Designing an antibody against an antibiotic biosynthesis monooxygenase

The target, from Labrenzia sp. OB1: MPSSLFIFAEIKPKPEHFKDAQKAIIGILDQTRAESGCRSFKLFEAPDQDTLYLFEEWQDQDALDQHHAQPYTSAVFKAYEGWLAQPPHILPLHGVK

The starting antibody Fv: VH: QVQLVQSGAELKKPGSSVKVSCKASGYTFTLYYMNWVKQAPGQGLEWIGRISPSKGKTHYNQDFKDKATLTVDKSTNTAYMELSSLRSEDTAVYYCARSEYLKTPDWGQGTLVTVSS VL: DIQMTQSPSTLSASVGDRVTITCKASENIHFFLSWYQQKPGKAPKLLIYGASSLYTGVPSRFSGSGSGTDFTLTISSLQPDDFATYYCGQVKSKPATFGQGTKVEVK

Co-folded model of the target and the binder:
């Protein structure tokens, strides 16, 4: 398998905006997965519904940059400015084996 | 451990060119952008451009589009920046820097290019 | 291009002081802001990325906050090793751009 760029994102919305934040990501799942450089894009929620998690796999940094430049992604970032309790925690990861 | 090792200082005459190298180790060279940054004496940081080693795709700061040319050699994990038609205002320290996501954690040691008549 | 304006340009401080440096972007850059430390003759060193994420190995006295256009770097208790020039930088739009720098010097 070719090497991938992996991203783990932890998203903590304000309680009153958890469903708003979740819905915004759900609304871009199909478009994101259709991007030629997207190898995986998965959304999860914590059992207590206080945190959202993204696990992403991209062909390389250029593919991730193209995703961030999409109007639908930019709209999510803008909406999140009002909905998050704190900035997202983003952790780039390397595959092990 | 990521390392970016740049070629040594250059003393050049106006009108000539220079090619600065940046040899990368400790990571998968093709996954990440290599950036180049200018710092003129006593000045701040100015982004020149970046290159995707896997695709050879470049993006230049418009101010450097006719000045700098970025290339890579994937077989040696080395990035290059060529500066053409050197003038005195090109005197600066030039850094290569590796991007990973939205961070630029790894920088070369810098290469001083001095242009004097 | 997105202009990044730092304040102040120079700051005199003593060991133990709380130091605050601000960075303002000319347009919304969301969370795509980093802070760097640079000492004379050396390459910049990443401190914070994504506005508030502390880079590996950076002491916890450094913190970042803000989003959108207004960002802050705080050093909670200045140490001798912290006298340096600090830069903010954005990667939201090309070209990437940096603030003009803030020199933190001995009072």
């Amino acid at each position: 398998m070719p090497s991938s760029l992996f991203i783990f994102a932890e998203i903590k919305p304000k309680p009153e905006h958890f469903k708003d934040a979740q819905k915004a990501i759900i609304g871009i799942l199909d478009q994101t997965r259709a991007e030629s450089g997207c190898r995986s894009f998965k959304l999860f929620e914590a059992p207590d519904q206080d945190t959202l998690y993204l696990f992403e796999e991209w062909q390389d940094q250029d593919a991730l940059d193209q995703h961030h430049a999409q109007p639908y992604t930019s709209a999510v970032f803008k909406a999140y400015e009002g909905w998050l309790a704190q900035p997202p925690h983003i952790l780039p990861l390397h595959g092990v084996k | 451990q990521v390392q970016l090792v740049q070629s040594g200082a250059e003393l050049k005459k106006p009108g000539s060119s220079v090619k600065v190298s940046c040899k990368a180790s400790g990571y998968t060279f093709t996954l990440y952008y290599m950036n180049w940054v200018k710092q003129a004496p006593g000045q701040g940081l100015e982004w020149i451009g970046r290159i995707s080693p896997s695709k050879g795709k470049t993006h230049y700061n418009q101010d450097f589009k006719d000045k700098a040319t970025l290339t890579v050699d994937k077989s040696t994990n080395t990035a290059y920046m060529e500066l053409s038609s050197l003038r005195s205002e090109d005197t600066a320290v030039y850094y290569c820097a590796r991007s990973e996501y939205l961070k630029t954690p790894d920088w070369g040691q810098g290469t001083l290019v001095t242009v004097s008549s | 291009d997105i202009q990044m304006t730092q304040s102040p340009s120079t700051l005199s401080a003593s060991v133990g002081d709380r130091v605050t440096i601000t960075c303002k972007a000319s347009e919304n850059i969301h969370f795509f802001l980093s802070w760097y430390q640079q000492k004379p003759g050396k390459a910049p060193k990443l401190l914070i990325y994504g506005a508030s994420s502390l880079y590996t190995g950076v002491p916890s006295r450094f913190s970042g906050s803000g989003s959108g256009t207004d960002f802050t770097l705080t050093i909670s208790s200045l140490q001798p090793d912290d006298f340096a020039t600090y830069y903010c930088g954005q990667v939201k739009s090309k070209p990437a751009t940096f603030g003009q720098g803030t020199k933190v010097e001995v009072k």

H: and L: mark the antibody's heavy and light chains, each numbered sequentially; target residues have no prefix. The complexes are computer models, and the binding outcomes are predictions drawn from them.

The site includes acidic Asp60, Asp62 and Asp65, a helical stretch from Phe77 to Glu81, and a largely nonpolar patch where Ile7, Ile90 and Pro92, on strands, meet Leu64 and His68.

The first candidate carries H:Y101F and H:L102N. H:Tyr101 lies against Ile7, Leu64, His68, Ile90 and Pro92, while H:Leu102 has no stable contact. Is it predicted to bind worse than the start?

Result: No, far better, and it becomes the running best. H:Phe101 keeps Leu64, His68 and Ile90, and H:Asn102 hydrogen-bonds to the Ile90 backbone. That polar contact may help, though neither substitution is tested alone.

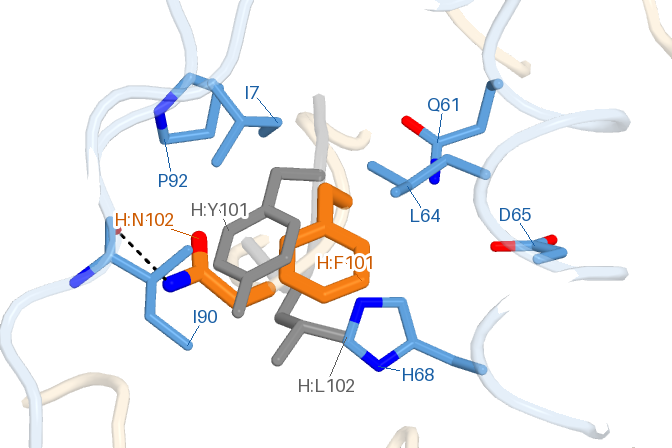
H:Y101F and H:L102N near His68 and Ile90, with old side chains gray, new ones orange and target residues blue. These views use one predicted model apiece and draw its polar contacts as dashes; the text counts only contacts that most of the models share.

Next come H:Y33V, L:N28L and L:Y49T. H:Tyr33 hydrogen-bonds to Asp62 and Asp65, L:Asn28 to Glu81, and L:Tyr49 grazes His89 and Ile90. Is this the better predicted binder?

Result: No, predicted worse. Valine reaches only Gln61, leucine rests on Lys78, and threonine loses touch. Giving up hydrogen bonds to acids at two places may be costly.

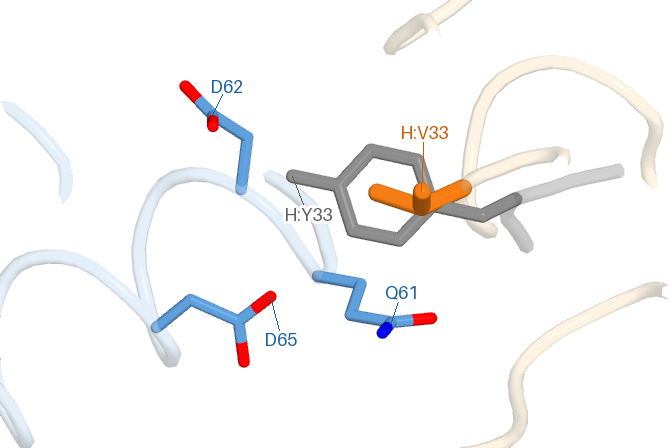
H:Y33V beside Gln61, Asp62 and Asp65.

H:F101Y restores the tyrosine, alongside H:K103R and L:K92R. H:Phe101 sits in the nonpolar patch, H:Lys103 brushes Leu91 and Pro92, and L:Lys92 has no lasting partner. Do these substitutions favour or disfavour predicted binding?

Result: They favour it and are carried forward. H:Tyr101 regains Ile7 and Pro92, H:Arg103 meets Pro92, and H:Asn102 switches to His68. L:Arg92 lies against Phe77 and hydrogen-bonds to Ser74 and the His68 backbone, plausibly because its broad guanidinium group can bridge several partners.

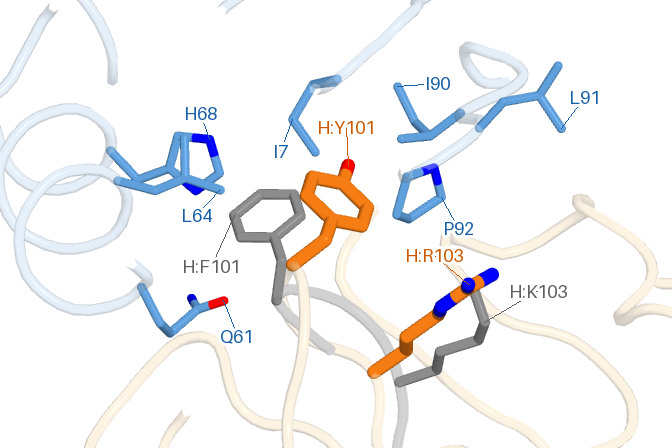
H:F101Y and H:K103R near Ile7, Ile90 and Pro92.

Now take H:Y101M, L:S52W and L:R92S. H:Tyr101 fills the patch, L:Ser52 touches Pro87, and L:Arg92 holds His68, Ser74 and Phe77. Is predicted binding worse than for the running best?

Result: Yes, worse. Methionine stays in the patch but misses His68, and serine is too short for the arginine's partners. These losses apparently outweigh tryptophan's added contacts with Gln86 and His89.

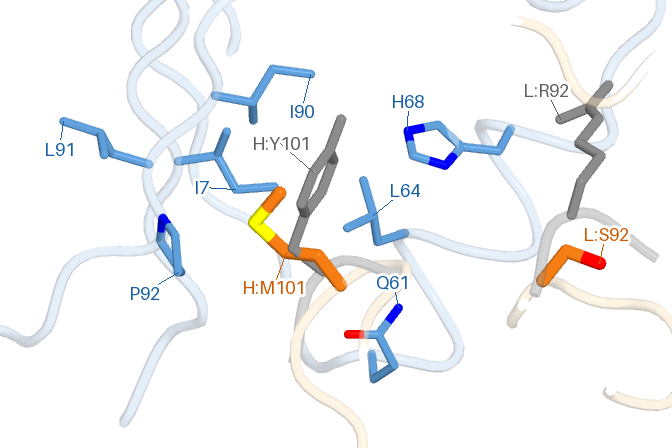
H:Y101M and L:R92S, with Ile7, His68 and Ile90.

L:F32I replaces a ring touching His68 and Phe77, and L:Y49W replaces a framework tyrosine that contacts Pro92 and hydrogen-bonds to the Ile90 backbone. Is this candidate predicted to be better?

Result: No, predicted worse. Isoleucine loses both partners, probably for lack of reach. Tryptophan still touches Ile90 and Pro92, without the hydrogen bond.

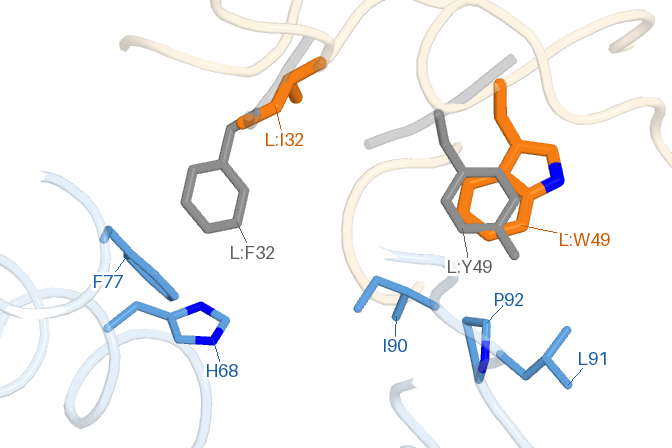
L:Y49W and L:F32I near His68, Phe77 and Ile90.

Consider H:Y33L, H:S54G and L:S53D. H:Tyr33 bonds to Asp62 and Asp65, H:Ser54 skims Asp60, and L:Ser53 skims Pro88 to Ile90. Which way does predicted binding move?

Result: It is strongly disfavoured. Leucine keeps only Gln61 and glycine touches nothing. L:Asp53 hydrogen-bonds to His89 and the Ile90 backbone, but L:Tyr49 loses its packing there. A greasy leucine beside acids may contribute, although the contacts hardly explain so large a drop.

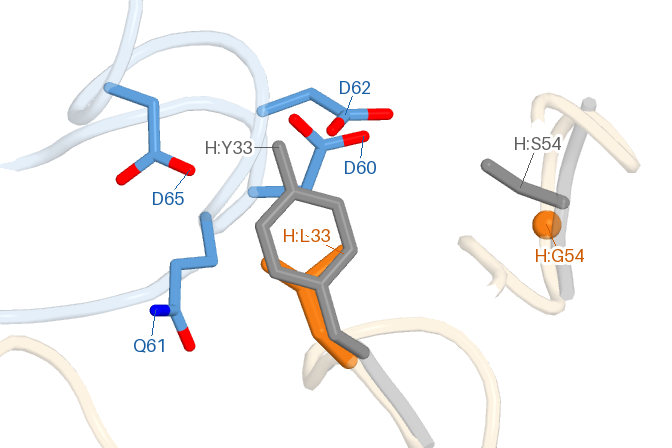
H:Y33L and H:S54G beside Asp60, Asp62 and Asp65.

Another candidate combines H:L31K, H:Y33H and H:N102L. H:Leu31 contacts Ser3, Ser4 and Asp60, H:Tyr33 bonds to its two aspartates, and H:Asn102 to His68. Is it a worse binder in the model?

Result: No, about the same, so the running best stays. Lysine bonds to the Ser3 and Gln59 backbones but nears the like-charged Arg39. Histidine keeps the Asp62 bond, and leucine rests against His68. Gains and losses may cancel.

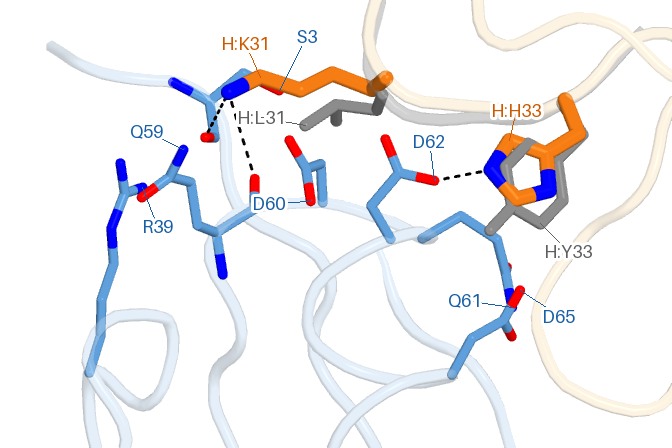
H:L31K and H:Y33H near Ser3, Arg39, Gln59 and Asp62.

H:Y33S shortens the tyrosine facing the aspartates, while L:S52D and L:S53A alter serines beside Pro87 and His89, respectively. Is this the better predicted binder?

Result: No, predicted comparable, and it is not kept. H:Ser33 only grazes Gln61 and L:Ala53 makes no contact, but L:Asp52 bonds to His89 and H:Lys57 replaces H:Lys55 as the partner of Asp62. The tyrosine's hydrogen bonds seem dispensable in this combination.

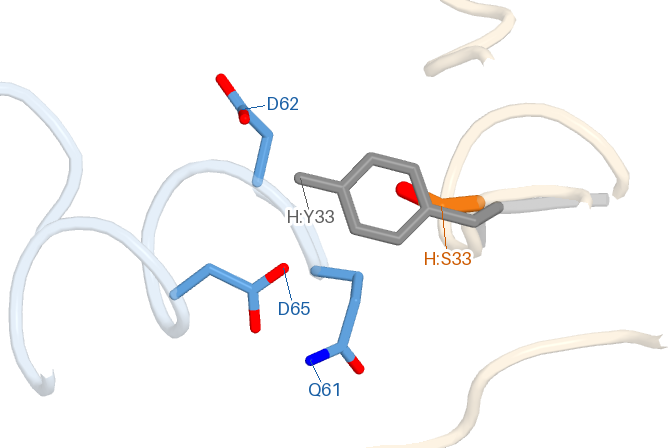
H:Y33S with Gln61, Asp62 and Asp65.

In H:S54T, H:E100H and H:N102Y, the outgoing residues respectively graze Asp60, touch Pro92 and hydrogen-bond to His68. Does the set favour or disfavour predicted binding?

Result: It disfavours it. Threonine and histidine keep similar contacts, while H:Tyr102 reaches Leu64, His68 and Asp65. Its bulk may crowd the neighbours: H:Tyr101 loses His68, and L:Arg92 loses its bonds to Ser74 and the His68 backbone.

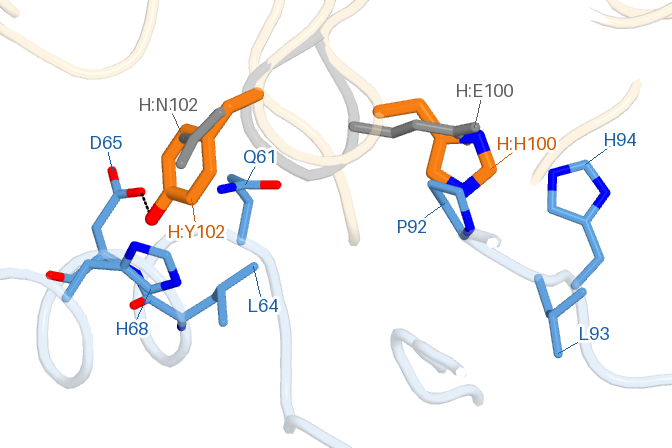
H:N102Y and H:E100H near Asp65, His68 and Pro92.

Take H:E100L, L:H30F and L:F31W. H:Glu100 touches Pro92, L:His30 lies along Phe77 and Lys78 and bonds to Glu81, and L:Phe31 sits among Tyr80, Glu81, Pro87 and Pro88. Is binding expected to be worse?

Result: Yes, worse. Leucine keeps Pro92, but phenylalanine cannot hydrogen-bond to Glu81. Tryptophan adds Phe77 and Leu84 while L:Tyr49 comes away from Ile90, suggesting that the larger ring shifts the light chain.

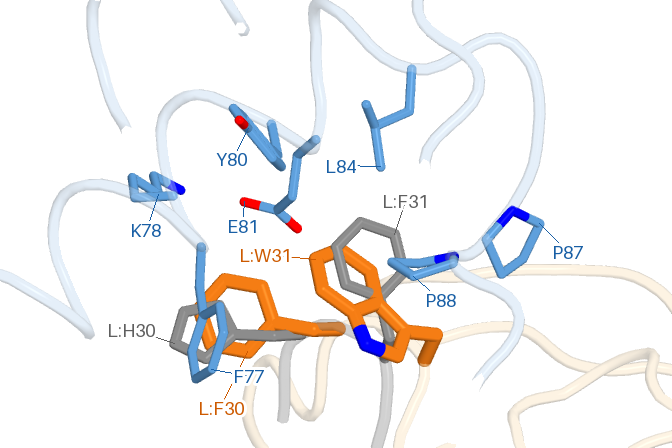
L:F31W and L:H30F near Phe77, Tyr80 and Glu81.

Here L:F31W joins L:F32I and L:Y55H. L:Phe31 sits between Tyr80 and the prolines, L:Phe32 touches His68 and Phe77, and L:Tyr55 has no regular contact. Is this candidate predicted to be better?

Result: No, predicted far worse. Tryptophan drops Glu81, and neither isoleucine nor histidine engages the target. Changing both adjacent phenylalanines probably spoils their fit, and the H:Tyr101 contact with Ile7 also goes.

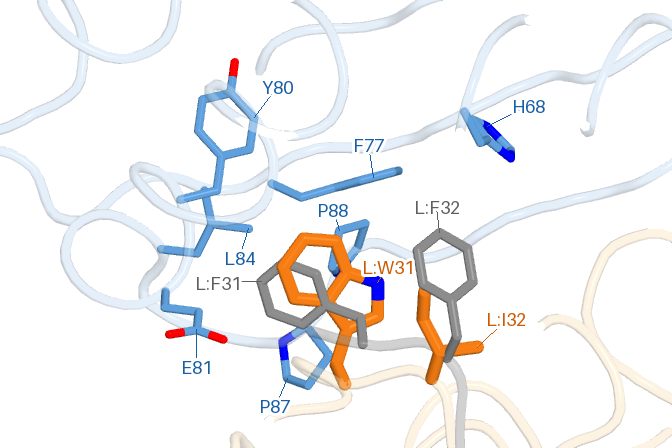
L:F31W and L:F32I with His68, Phe77, Tyr80 and Pro88.

What of L:N28R, L:Y49F and L:G50E? L:Asn28 bonds to Glu81, L:Tyr49 to the Ile90 backbone, and L:Gly50 brushes Pro87 and Pro88. Is predicted binding favoured or disfavoured?

Result: Neither, it seems, and the running best stands. Arginine forms a salt bridge with Glu81, phenylalanine moves to His89, and glutamate remains peripheral. The salt bridge and a new bond from H:Arg103 to the Ile90 backbone may offset the missing hydroxyl.

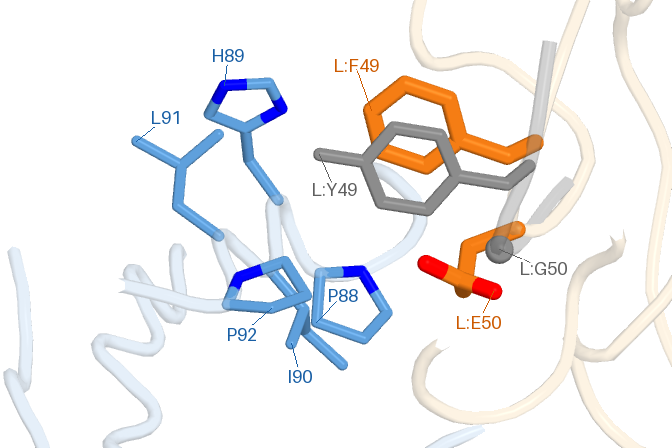
L:Y49F and L:G50E beside Pro88, His89 and Ile90.

H:Y101D, L:F32L and L:G50N replace the tyrosine in the nonpolar patch, the ring against His68 and Phe77, and the glycine near Pro87. Is the candidate predicted to bind worse?

Result: Yes, worse. Aspartate touches Ile7 and Leu64 but loses His68, Ile90 and Pro92, and burying its charge is probably costly. Leucine, like isoleucine before it, finds no partner, and asparagine makes only glancing contact.

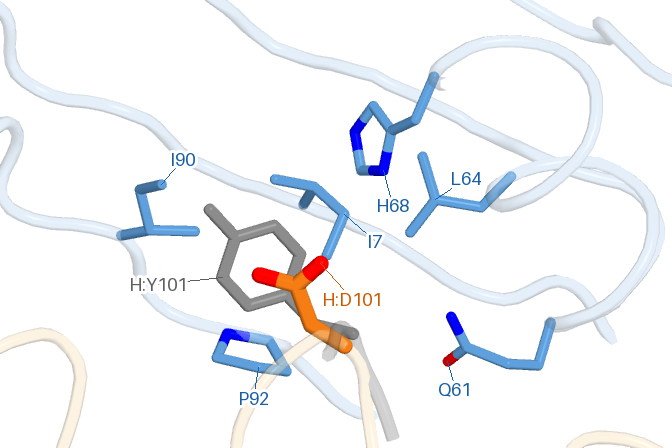
H:Y101D among Ile7, Leu64, His68 and Ile90.

Next are H:L31G, H:N102L and L:F31W. H:Leu31 touches Ser3, Ser4 and Asp60 and shares a backbone hydrogen bond with Gln61; H:Asn102 bonds to His68; L:Phe31 lies by Tyr80. Is this the better predicted binder?

Result: No, predicted worse. Glycine loses all those contacts, leucine turns to Ile90, and tryptophan trades Glu81 for Phe77. Since H:N102L appeared in a comparable candidate earlier, the glycine and tryptophan are likelier causes.

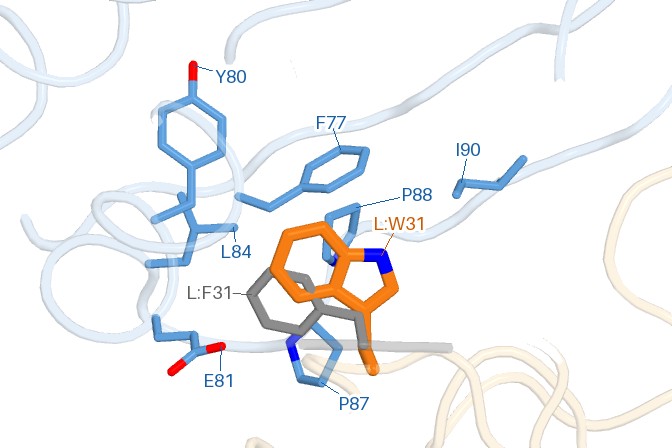
L:F31W near Phe77, Tyr80, Pro87 and Pro88.

H:Y33A removes the ring contacting Gln61, Asp62 and Asp65, while H:S52Y and L:V91T change residues with no settled target contact. Do they favour or disfavour predicted binding?

Result: They favour it, giving a new running best. H:Tyr52 takes over all three partners and hydrogen-bonds to Asp65, while H:Lys57 replaces H:Lys55 in the Asp62 salt bridge. Alanine may make room for the relocated ring. L:Thr91 stays off the target, so its contribution is unclear.

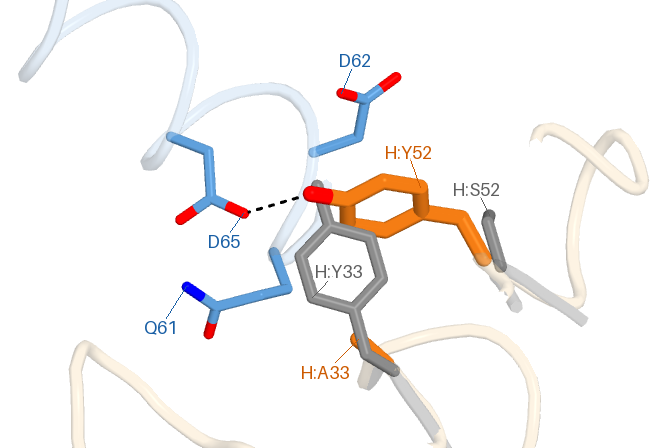
H:Y33A and H:S52Y beside Gln61, Asp62 and Asp65.

Now try H:K57L, H:N102H and L:R92M. H:Lys57 pairs with Asp62, H:Asn102 bonds to His68, and L:Arg92 spans His68, Ser74 and Phe77. Is predicted binding worse than for the running best?

Result: Yes, worse. Histidine preserves the His68 bond, but leucine cannot form the salt bridge and methionine loses every arginine contact. Removing two positive charges from a largely acidic surface is the likely cost.

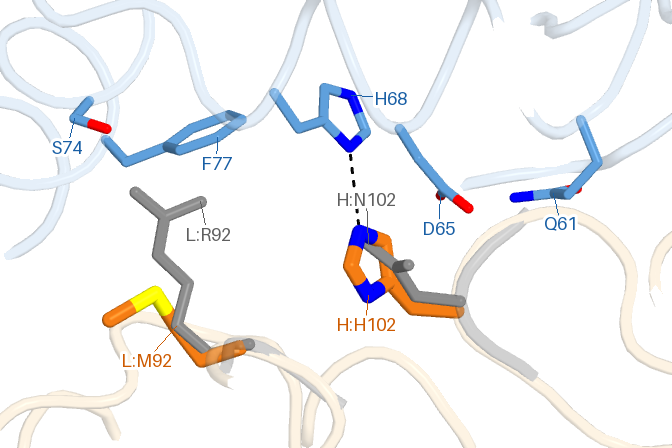
L:R92M and H:N102H near His68, Ser74 and Phe77.

H:Y32I changes a ring resting on Leu5, and L:H30R changes the histidine that touches Phe77 and Lys78 and bonds to Glu81. Is this candidate predicted to be better?

Result: No, predicted far worse. Isoleucine only skims Leu5. Arginine gains a Glu81 salt bridge but leaves Lys78, while L:Phe31 loses Tyr80 and Glu81 and H:Tyr101 loses Ile7. Disturbed packing in both chains apparently outweighs the charge pair.

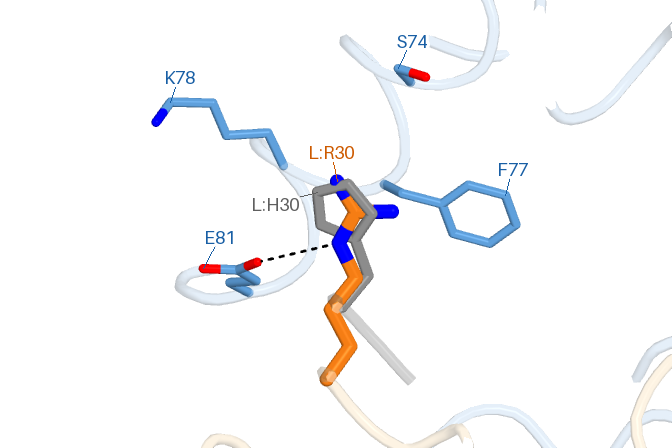
L:H30R with Phe77, Lys78 and Glu81.

The best design overall carries H:Y33A, H:S52Y, H:L102N, H:K103R, L:V91T and L:K92R. It is predicted to bind far better than the start, with a confidently modelled interface.

Its sequence: VH: QVQLVQSGAELKKPGSSVKVSCKASGYTFTLYAMNWVKQAPGQGLEWIGRIYPSKGKTHYNQDFKDKATLTVDKSTNTAYMELSSLRSEDTAVYYCARSEYNRTPDWGQGTLVTVSS VL: DIQMTQSPSTLSASVGDRVTITCKASENIHFFLSWYQQKPGKAPKLLIYGASSLYTGVPSRFSGSGSGTDFTLTISSLQPDDFATYYCGQTRSKPATFGQGTKVEVK

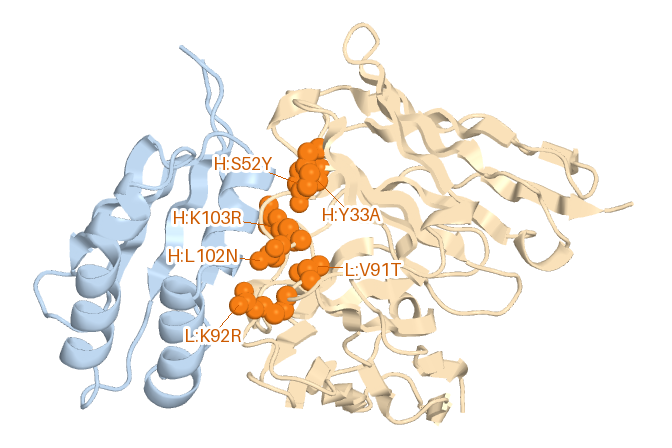
The final complex, with the target pale blue, the binder pale orange and side chains that differ from the start as orange spheres.

What does this target want? Substitutions came in groups, so single-position lessons are inferences. The predictions favour an aromatic ring at H:101 in the patch around Ile90, with a compact polar neighbour, H:Asn102, at His68. At Asp62 and Asp65 they favour H:Arg50, H:Lys57 and a tyrosine, best placed at H:52 with alanine at H:33. H:Leu31 and H:Tyr32 cover the edge from Ser3 to Leu5. Around Phe77 they favour L:His30, L:Phe31, L:Phe32 and L:Arg92, with a hydrogen-bond donor at L:28 for Glu81 and an aromatic L:49 near Ile90.

The predictions argue against aliphatic replacements at position 32 of either chain, valine or leucine at H:33, tryptophan at L:31, non-aromatic residues at H:101, larger rings at H:102 and loss of the L:92 arginine. A new contact is not enough if it displaces those around it.